# Nanobody variants against ribosomal protein uS17

The target is the bacterial small ribosomal subunit protein uS17.

Target sequence: MSGATSKKPRVLKGVVVSNKMQKTIVVRVDRLKKHPKYLKYMKISHRFKAHDEKNEAGLGDIVLIRETKPISKEKRWILAQVLTRAGRTAEETETV

Starting nanobody, numbered sequentially along the chain: QVQLVESGGALVQPGGSLRLSCAASGFTDSIIVDSWYRQAPGKEREWVAAIAVDDGSTSYEDSVKGRFTISRDDARNTVYLQMNSLKPEDTAVYYCARLVLEDDEYKRYWGQGTQVTVSS

A model of the two together, with the target as the first chain:
């Protein structure tokens, strides 16, 4: 093959913050970034539209999304995996 | 110490209404999503409703759309579930849950649950 080797698709971990559209979720990805000038951590958040062919991800789920060829102008990601369905982890639970 | 405390569960006749409350305390991290879940006897816990904290967007499980409303009162640090037109199928323990970003990890906290019983 004479073309350039493409890098593997990026995978991001985030939380579903909207699933109102059919086969489309909005995933919020939060990162801590150290700012060189202020020498402290800042939270940076981005929202991504991702394709969810089976409508399987719900609001509040922690998911992986994978970069893909554009499905539409705004949709360049696909749901790769639901990591945590809200409602199924005792280890993330703290109660009185 | 973080805490979620649900209240408002009761025995009610079909067609009745209840308002569940979830009082939150001790949270210092970024709150991402507040939600309600329910667990009927012999079934897995299922999602009912959720509200995204940053823009107030809500979402509902299909069987409760038009009957249930989730809301937040930031001043009282409380999450509500208004339940109208209750049916026997709504009988379950209802749980409040809060998803936060803590130390660059997503973490979900749960309350102890409140029993809602709808019987004819």

All structures here are predicted, and the binding outcomes are computed from their interfaces rather than measured.

## CDR2 and CDR1

Trial 1 makes the mutation S57K in the binder's CDR2, where Ser57 has no consistent contact with the target. Predicted affinity is essentially unchanged, so the starting sequence remains the best design so far. Lys57 finds no lasting partner either, which suggests that length and positive charge offer little here.

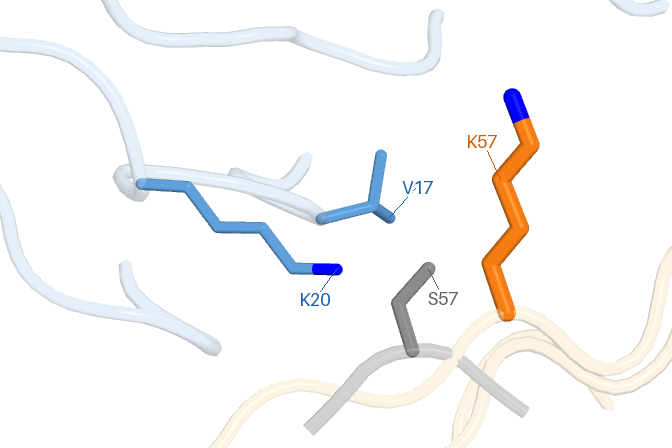
S57K near target Val17 and Lys20, with the old side chain in gray, the new one in orange and target residues in blue. Each close-up shows one of several predicted models, with close polar atoms joined by dashes; a bond that most other predictions lack is treated as absent in the text.

Trial 2 combines I32Y in CDR1 with A52L and S57Y in CDR2. Ile32 rests against target Arg28, while Ala52 and Ser57 have no stable partners. The combination is expected to reduce affinity and is dropped. The variant cannot be placed reliably on the target. One of the larger side chains may crowd the interface, but none can be singled out.

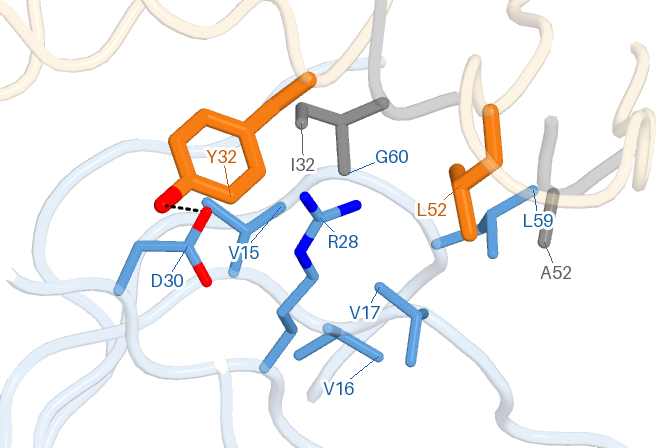
I32Y and A52L, with target Val15, Val17, Arg28 and Leu59.

## Binder Arg108 and Ile32

Trial 3 tests R108L in CDR3, where Arg108 donates a hydrogen bond to the backbone of target Gly60. Lower affinity is expected, and arginine stays. No dependable binding mode emerges, but a leucine side chain cannot form that bond, a plausible reason for the loss.

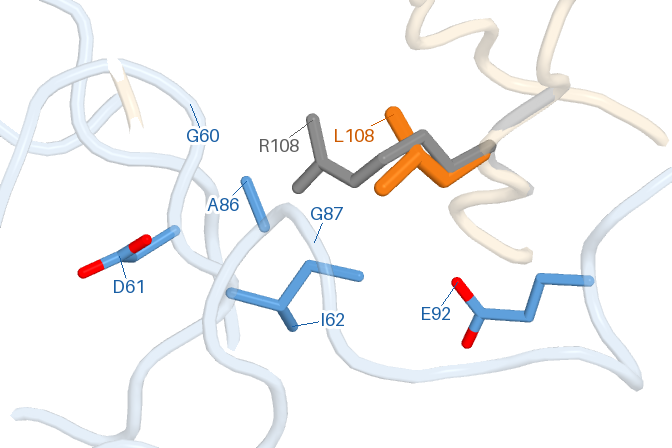
R108L laid onto the earlier design's pose, near target Gly60, Asp61 and Ile62.

Trial 4 groups I32D, D54E and R108L. The binder's Ile32 and Asp54 both meet target Arg28, by packing and by a salt bridge respectively, and Arg108 bonds to target Gly60. This set is expected to reduce affinity and is not kept. Its contacts are uncertain. R108L is unfavorable alone, so the result says little about lengthening the acid at position 54.

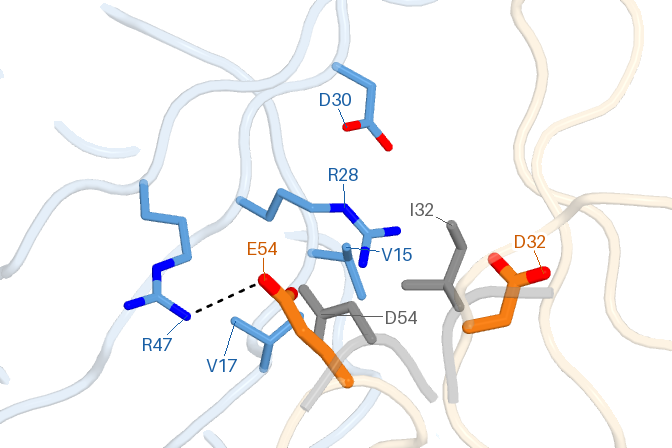
I32D and D54E, with target Arg28, Asp30 and Arg47.

Trial 5 isolates I32D, replacing the CDR1 isoleucine that lies against target Arg28. Predicted affinity falls, leaving the start as the best design so far. The model settles on no clear arrangement. Although aspartate could in principle pair with arginine, it gives up nonpolar surface and may be repelled by nearby target Asp30.

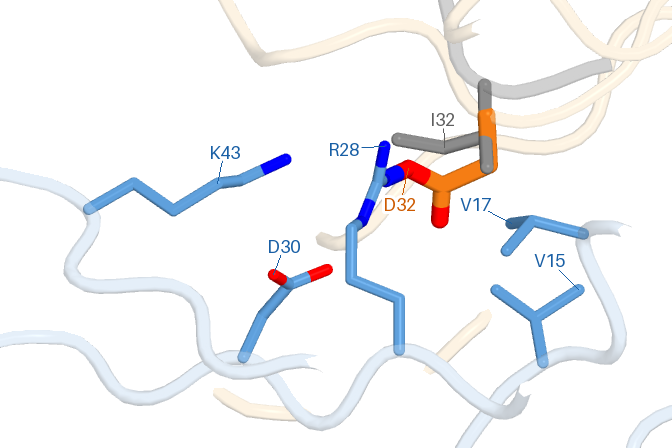
I32D among target Val15, Arg28 and Asp30.

## CDR2 and the surface around target Val17

Trial 6 puts three aromatic residues into CDR2 through A50F, S57Y and T58Y. None of the original residues holds a regular target contact. Together the mutations are expected to enhance affinity greatly, and this variant becomes the best design so far.

Phe50 lies against target Val17 and Leu59, Tyr57 meets target Val17, Ser18 and Arg47, and Tyr58 has no persistent partner. The salt bridge to target Arg28 passes from binder Asp54 to Asp55, and the backbone of binder Val53 bonds to the same arginine. Binder Leu99 also reaches target Ile62. Covering more nonpolar surface may help, but this trial cannot divide the credit.

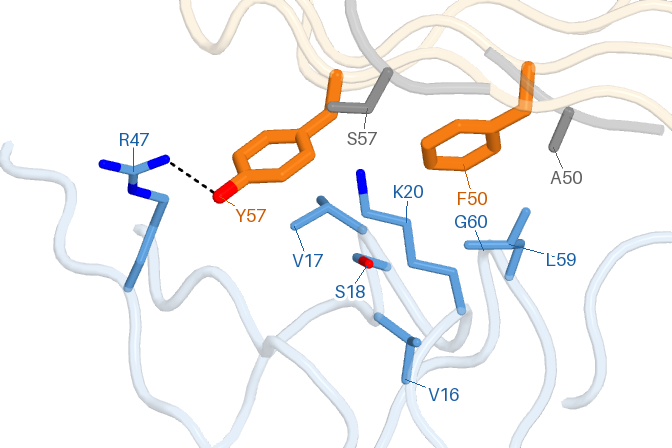
S57Y and A50F, with target Val17, Ser18, Arg47 and Leu59.

## CDR3 and the strand from target Asp30 to Leu32

Trial 7 introduces L101Y in CDR3, where Leu101 touches target Asp30, Arg31 and Leu32. The mutation is expected to enhance affinity and is carried forward. Tyr101 keeps those contacts and adds a hydrogen bond to the backbone of target Asp30. A broad ring with a polar tip probably suits this strand, which offers both side chains and backbone groups. Elsewhere, binder Ile32 gains target Val15 in place of Asp30, binder Tyr57 reaches target Lys20 and Leu59, and binder Val53 and Asp55 release target Arg28.

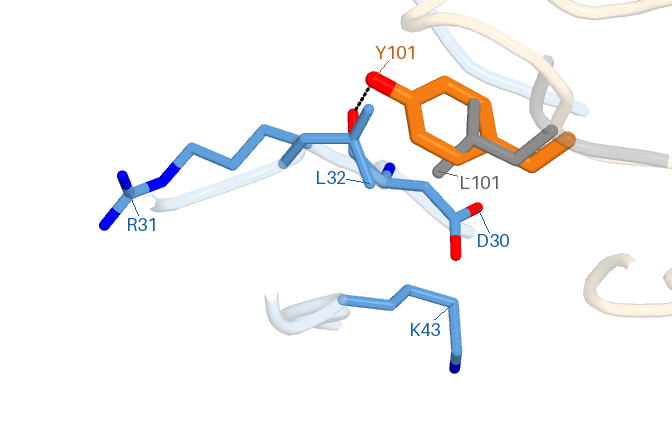
L101Y beside target Asp30, Arg31 and Leu32.

## The CDR2 tyrosines and the binder's aspartates

Trial 8 applies D54Q, Y57Q and D104Y. Asp54 forms salt bridges with target Arg28 and Arg47. Tyr57 contacts target Ser18, Lys20 and Leu59 and bonds to Asn19, while Asp104 in CDR3 only grazes target Arg31 and Leu32. A large reduction in affinity is predicted, and the set is discarded. The variant has no trustworthy placement. Losing the charge at 54 or the ring at 57 could be responsible, as could added bulk at 104.

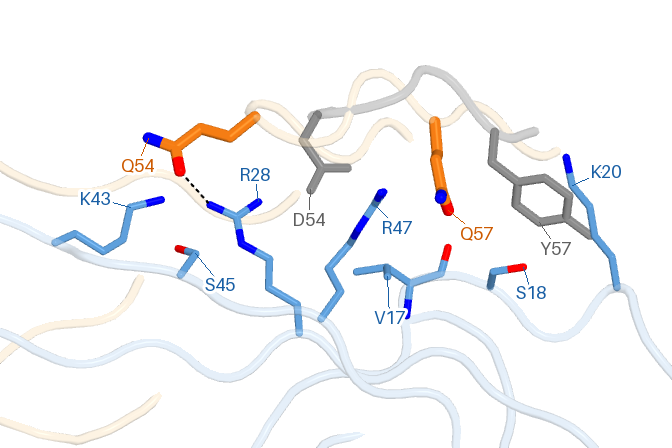
Y57Q and D54Q, with target Ser18, Lys20, Arg28 and Arg47.

Trial 9 makes the reversion Y58T, at a CDR2 position with no sustained target contact. It is expected to reduce affinity sharply, so Tyr58 stays. Thr58 does not engage the target either, and the contacts do not explain the result. The tyrosine might support the shape of the loop.

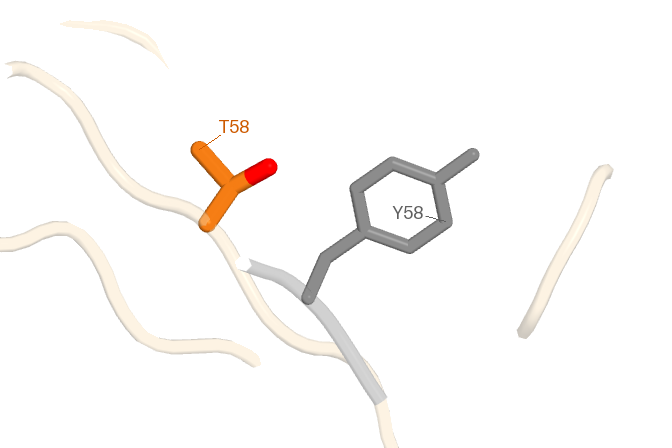
Y58T, with no target residue close enough to be drawn.

## CDR3 and the target backbone

Trial 10 alters CDR3 with Y101L, Y106R and R108K. Tyr101 and Arg108 bond to the target backbone at Asp30 and Gly60, respectively. Tyr106 nestles among target Lys13, Gly14, Val15, Asp30 and Ile62, bonding to the backbone of Arg28 and Asp30 and to the Asp30 side chain. Expected affinity drops steeply, and none of the mutations is kept. No reliable complex is predicted. Removing the well-connected Tyr106 is a plausible cause, though its effect is not separated from the others.

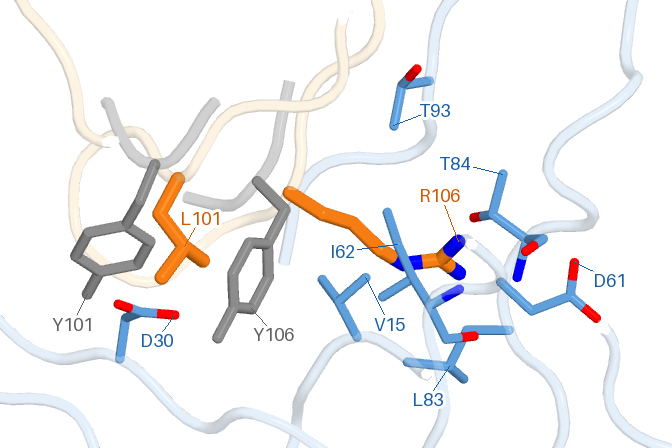
Y106R and Y101L superimposed on the earlier design's pose, with target Val15, Asp30 and Ile62.

Trial 11 reverses a charge with R108E. In the best design so far, Arg108 touches target Ala86 as well as bonding to Gly60. The mutation is expected to reduce affinity greatly and is set aside. The new contacts are unresolved, but glutamate, like leucine, has no side-chain donor for a backbone carbonyl. Repulsion from nearby target Asp61 may add to the cost.

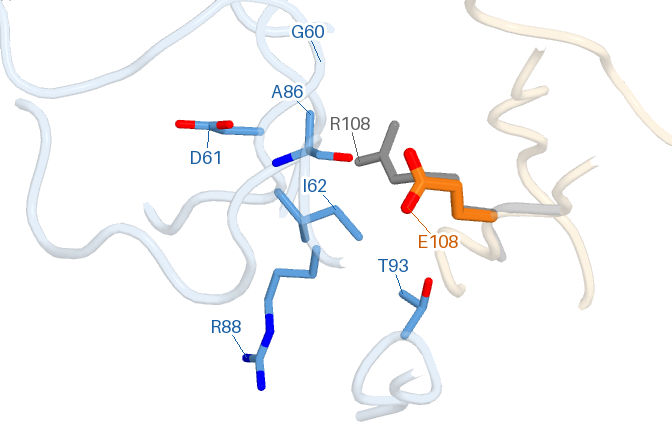
R108E laid onto the earlier design's pose, near target Gly60, Asp61 and Ala86.

## Packing at target Leu59, Leu32 and Val17

Trial 12 makes the reversion F50A, removing the CDR2 ring that sits against target Val17 and Leu59. This is expected to enhance affinity, and the variant becomes the best design so far. The binder shifts, with Ala50 still touching target Leu59. Binder Val33, Trp47 and Ser59 gain contacts with target Gly60, Gly87 and Leu59, respectively. In exchange, binder Tyr37 leaves target Gly87, Leu99 leaves target Ile62, and Tyr101 loses its bond to target Asp30. The smaller residue may let the surfaces settle together better, suggesting that the gain in trial 6 comes from one or both tyrosines.

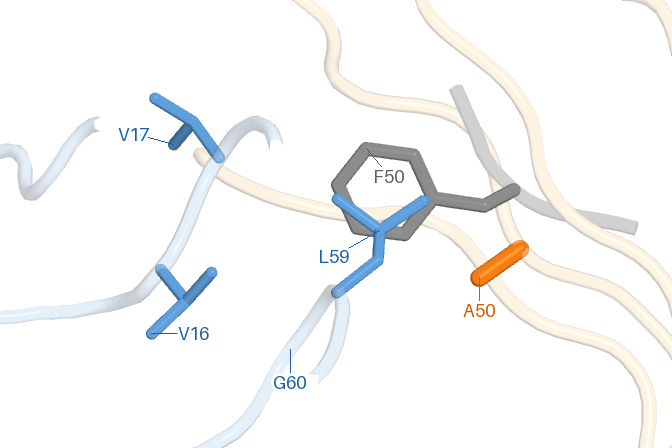
F50A, with target Val16, Val17, Leu59 and Gly60.

Trial 13 makes the reversion Y101L in CDR3. Tyr101 now spans target Asp30, Arg31 and Leu32 and bonds to the Leu32 backbone. The prediction is for reduced affinity, so tyrosine is retained. Leu101 reaches only target Asp30, and binder Tyr106 loses its packing and side-chain bond with that residue, although binder Asp54 gains packing against target Arg28. As in trial 7, tyrosine appears to cover this strand better.

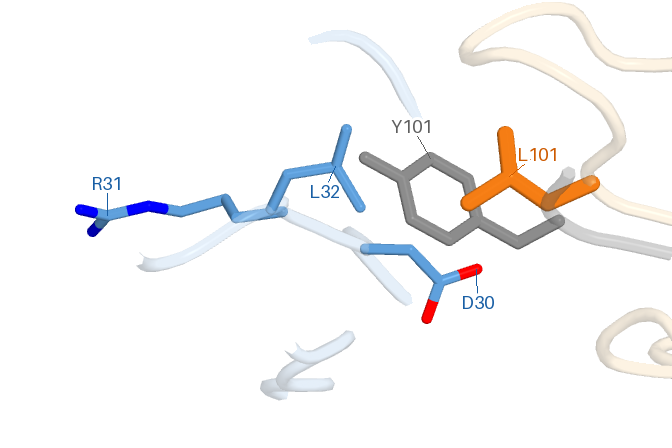
Y101L beside target Asp30, Arg31 and Leu32.

Trial 14 combines I32G, A52W and S59Y. Ile32 contacts target Val15 and Arg28, Ala52 meets target Val17, and Ser59 touches target Leu59. Affinity is expected to be much lower, and the set is dropped. The binder's position is uncertain. Glycine removes a packing side chain while the two aromatics add bulk where small residues already reach the target, and either effect could disrupt the fit.

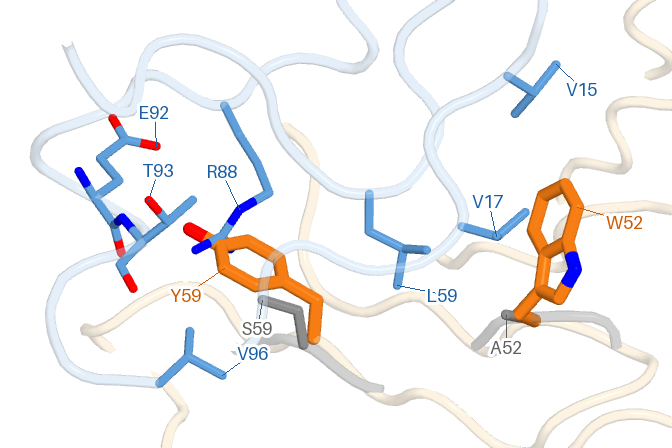
S59Y and A52W overlaid on the earlier design's pose, with target Val15, Val17 and Leu59.

## Loop contacts at target Asn19 and Leu32

Trial 15 removes a CDR2 hydroxyl with Y57F. Tyr57 lies against target Ser18, Lys20 and Leu59, with hydrogen bonds to Asn19 and the Lys20 backbone. Predicted affinity holds about level, and Tyr57 stays. Phe57 touches all of these residues without the bonds, so the ring seems to matter more than the hydroxyl.

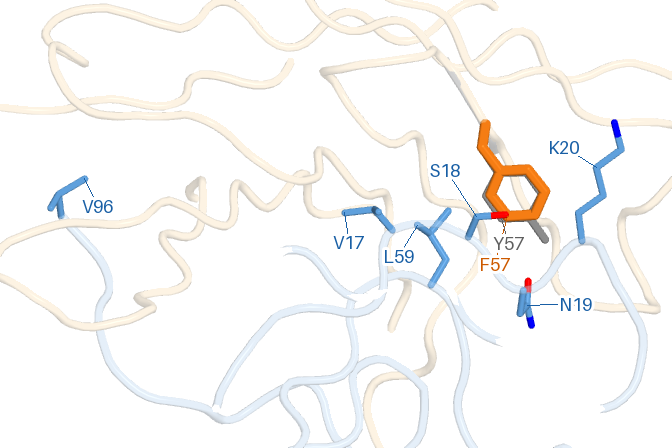
Y57F, with target Ser18, Asn19, Lys20 and Leu59.

Trial 16 tests D104Q in CDR3, where Asp104 leans on target Leu32. No appreciable change in affinity is expected, and the mutation is not adopted. Gln104 keeps the same contact, which apparently needs no negative charge. Binder Arg108 gains contact with target Ala86, while Tyr101 loses its bond to target Leu32.

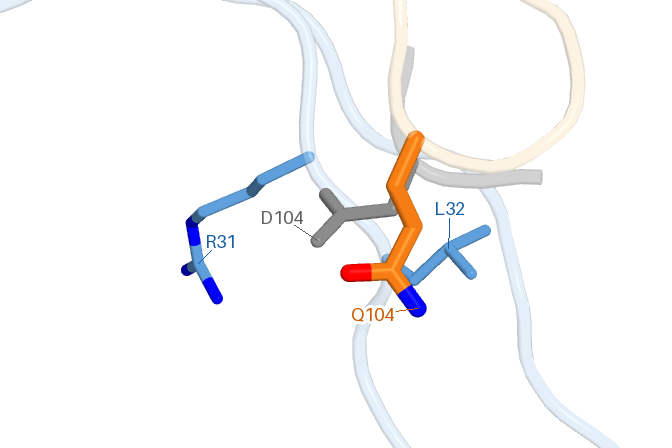
D104Q near target Arg31 and Leu32.

## The strand carrying target Val15 and Val17

Trial 17 isolates A52W, replacing the CDR2 methyl group that touches target Val17. The mutation is expected to reduce affinity severely, so alanine remains. The model offers no convincing bound arrangement. Most likely an indole ring cannot fit where the loop runs so close to the target.

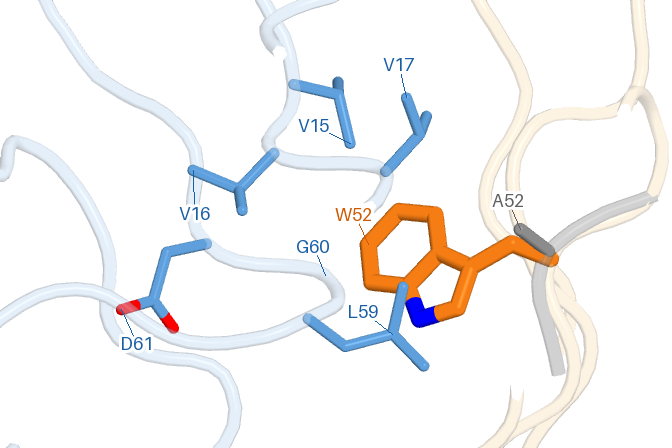
A52W laid onto the earlier design's pose, with target Val15, Val17, Leu59 and Gly60.

Trial 18 joins D29G in CDR1 with L99I and D104L in CDR3. Asp29 forms a salt bridge with target Lys43, Leu99 contacts target Val15, and Asp104 touches target Leu32. Expected affinity is about the same, and the best design so far stands.

The binder shifts, leaving Gly29 only brushing target Lys43, while the backbone of binder Thr28 bonds to that lysine. Ile99 meets target Val15 and Gly60, and Leu104 stays against target Leu32. Binder Tyr106 trades its bond to the target's Asp30 side chain for one to the Lys13 backbone, and binder Tyr101 loses its backbone bond. These gains and losses may roughly cancel.

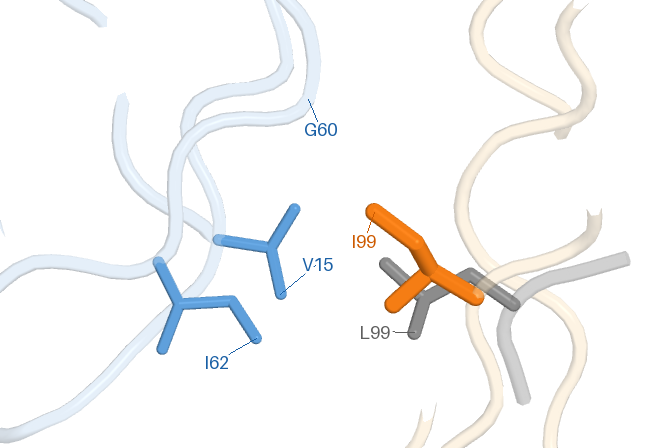
L99I, with target Val15, Gly60 and Ile62.

## The whole interface

The best design overall comes from trial 12 and carries S57Y, T58Y and L101Y. Its modelled interface is confident, and its predicted affinity is far above that of the start.

Final sequence: QVQLVESGGALVQPGGSLRLSCAASGFTDSIIVDSWYRQAPGKEREWVAAIAVDDGYYSYEDSVKGRFTISRDDARNTVYLQMNSLKPEDTAVYYCARLVYEDDEYKRYWGQGTQVTVSS

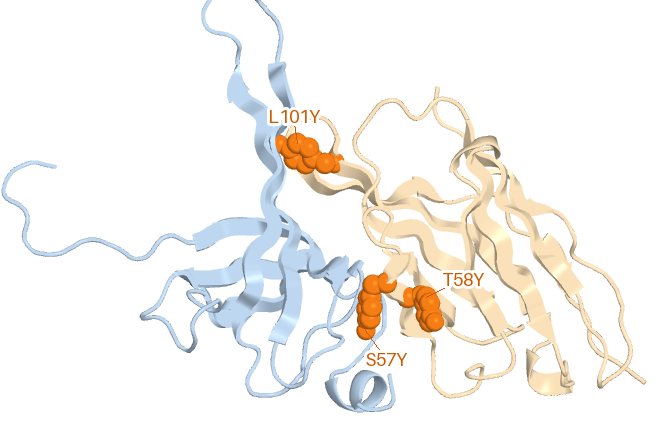
The final complex, with the target in pale blue, the binder in pale orange and side chains that differ from the start as orange spheres.

In CDR3, the predictions favor residues that hydrogen-bond to the target's backbone. Tyrosine is preferred over leucine at binder position 101, along target Asp30 to Leu32, and arginine over leucine or glutamate at 108, facing target Gly60. Binder Tyr106 appears central, lying between target Lys13, Val15, Asp30 and Ile62, although it is never mutated alone.

In CDR2, they favor alanine at 50 and 52, against target Leu59 and Val17, and tyrosine at 58 despite its lack of direct contact. Tyrosine and phenylalanine serve about equally at 57. Binder Asp54 and Asp55 complement target Arg28 and Arg47, though their individual contributions are untested. In CDR1, nonpolar Ile32 suits target Val15 and Arg28. Binder position 104 tolerates change, and 29 and 99 may as well.

The predictions argue against bulky aromatics at binder positions 50 and especially 52, acids at 32 or 108, and a return to threonine at 58.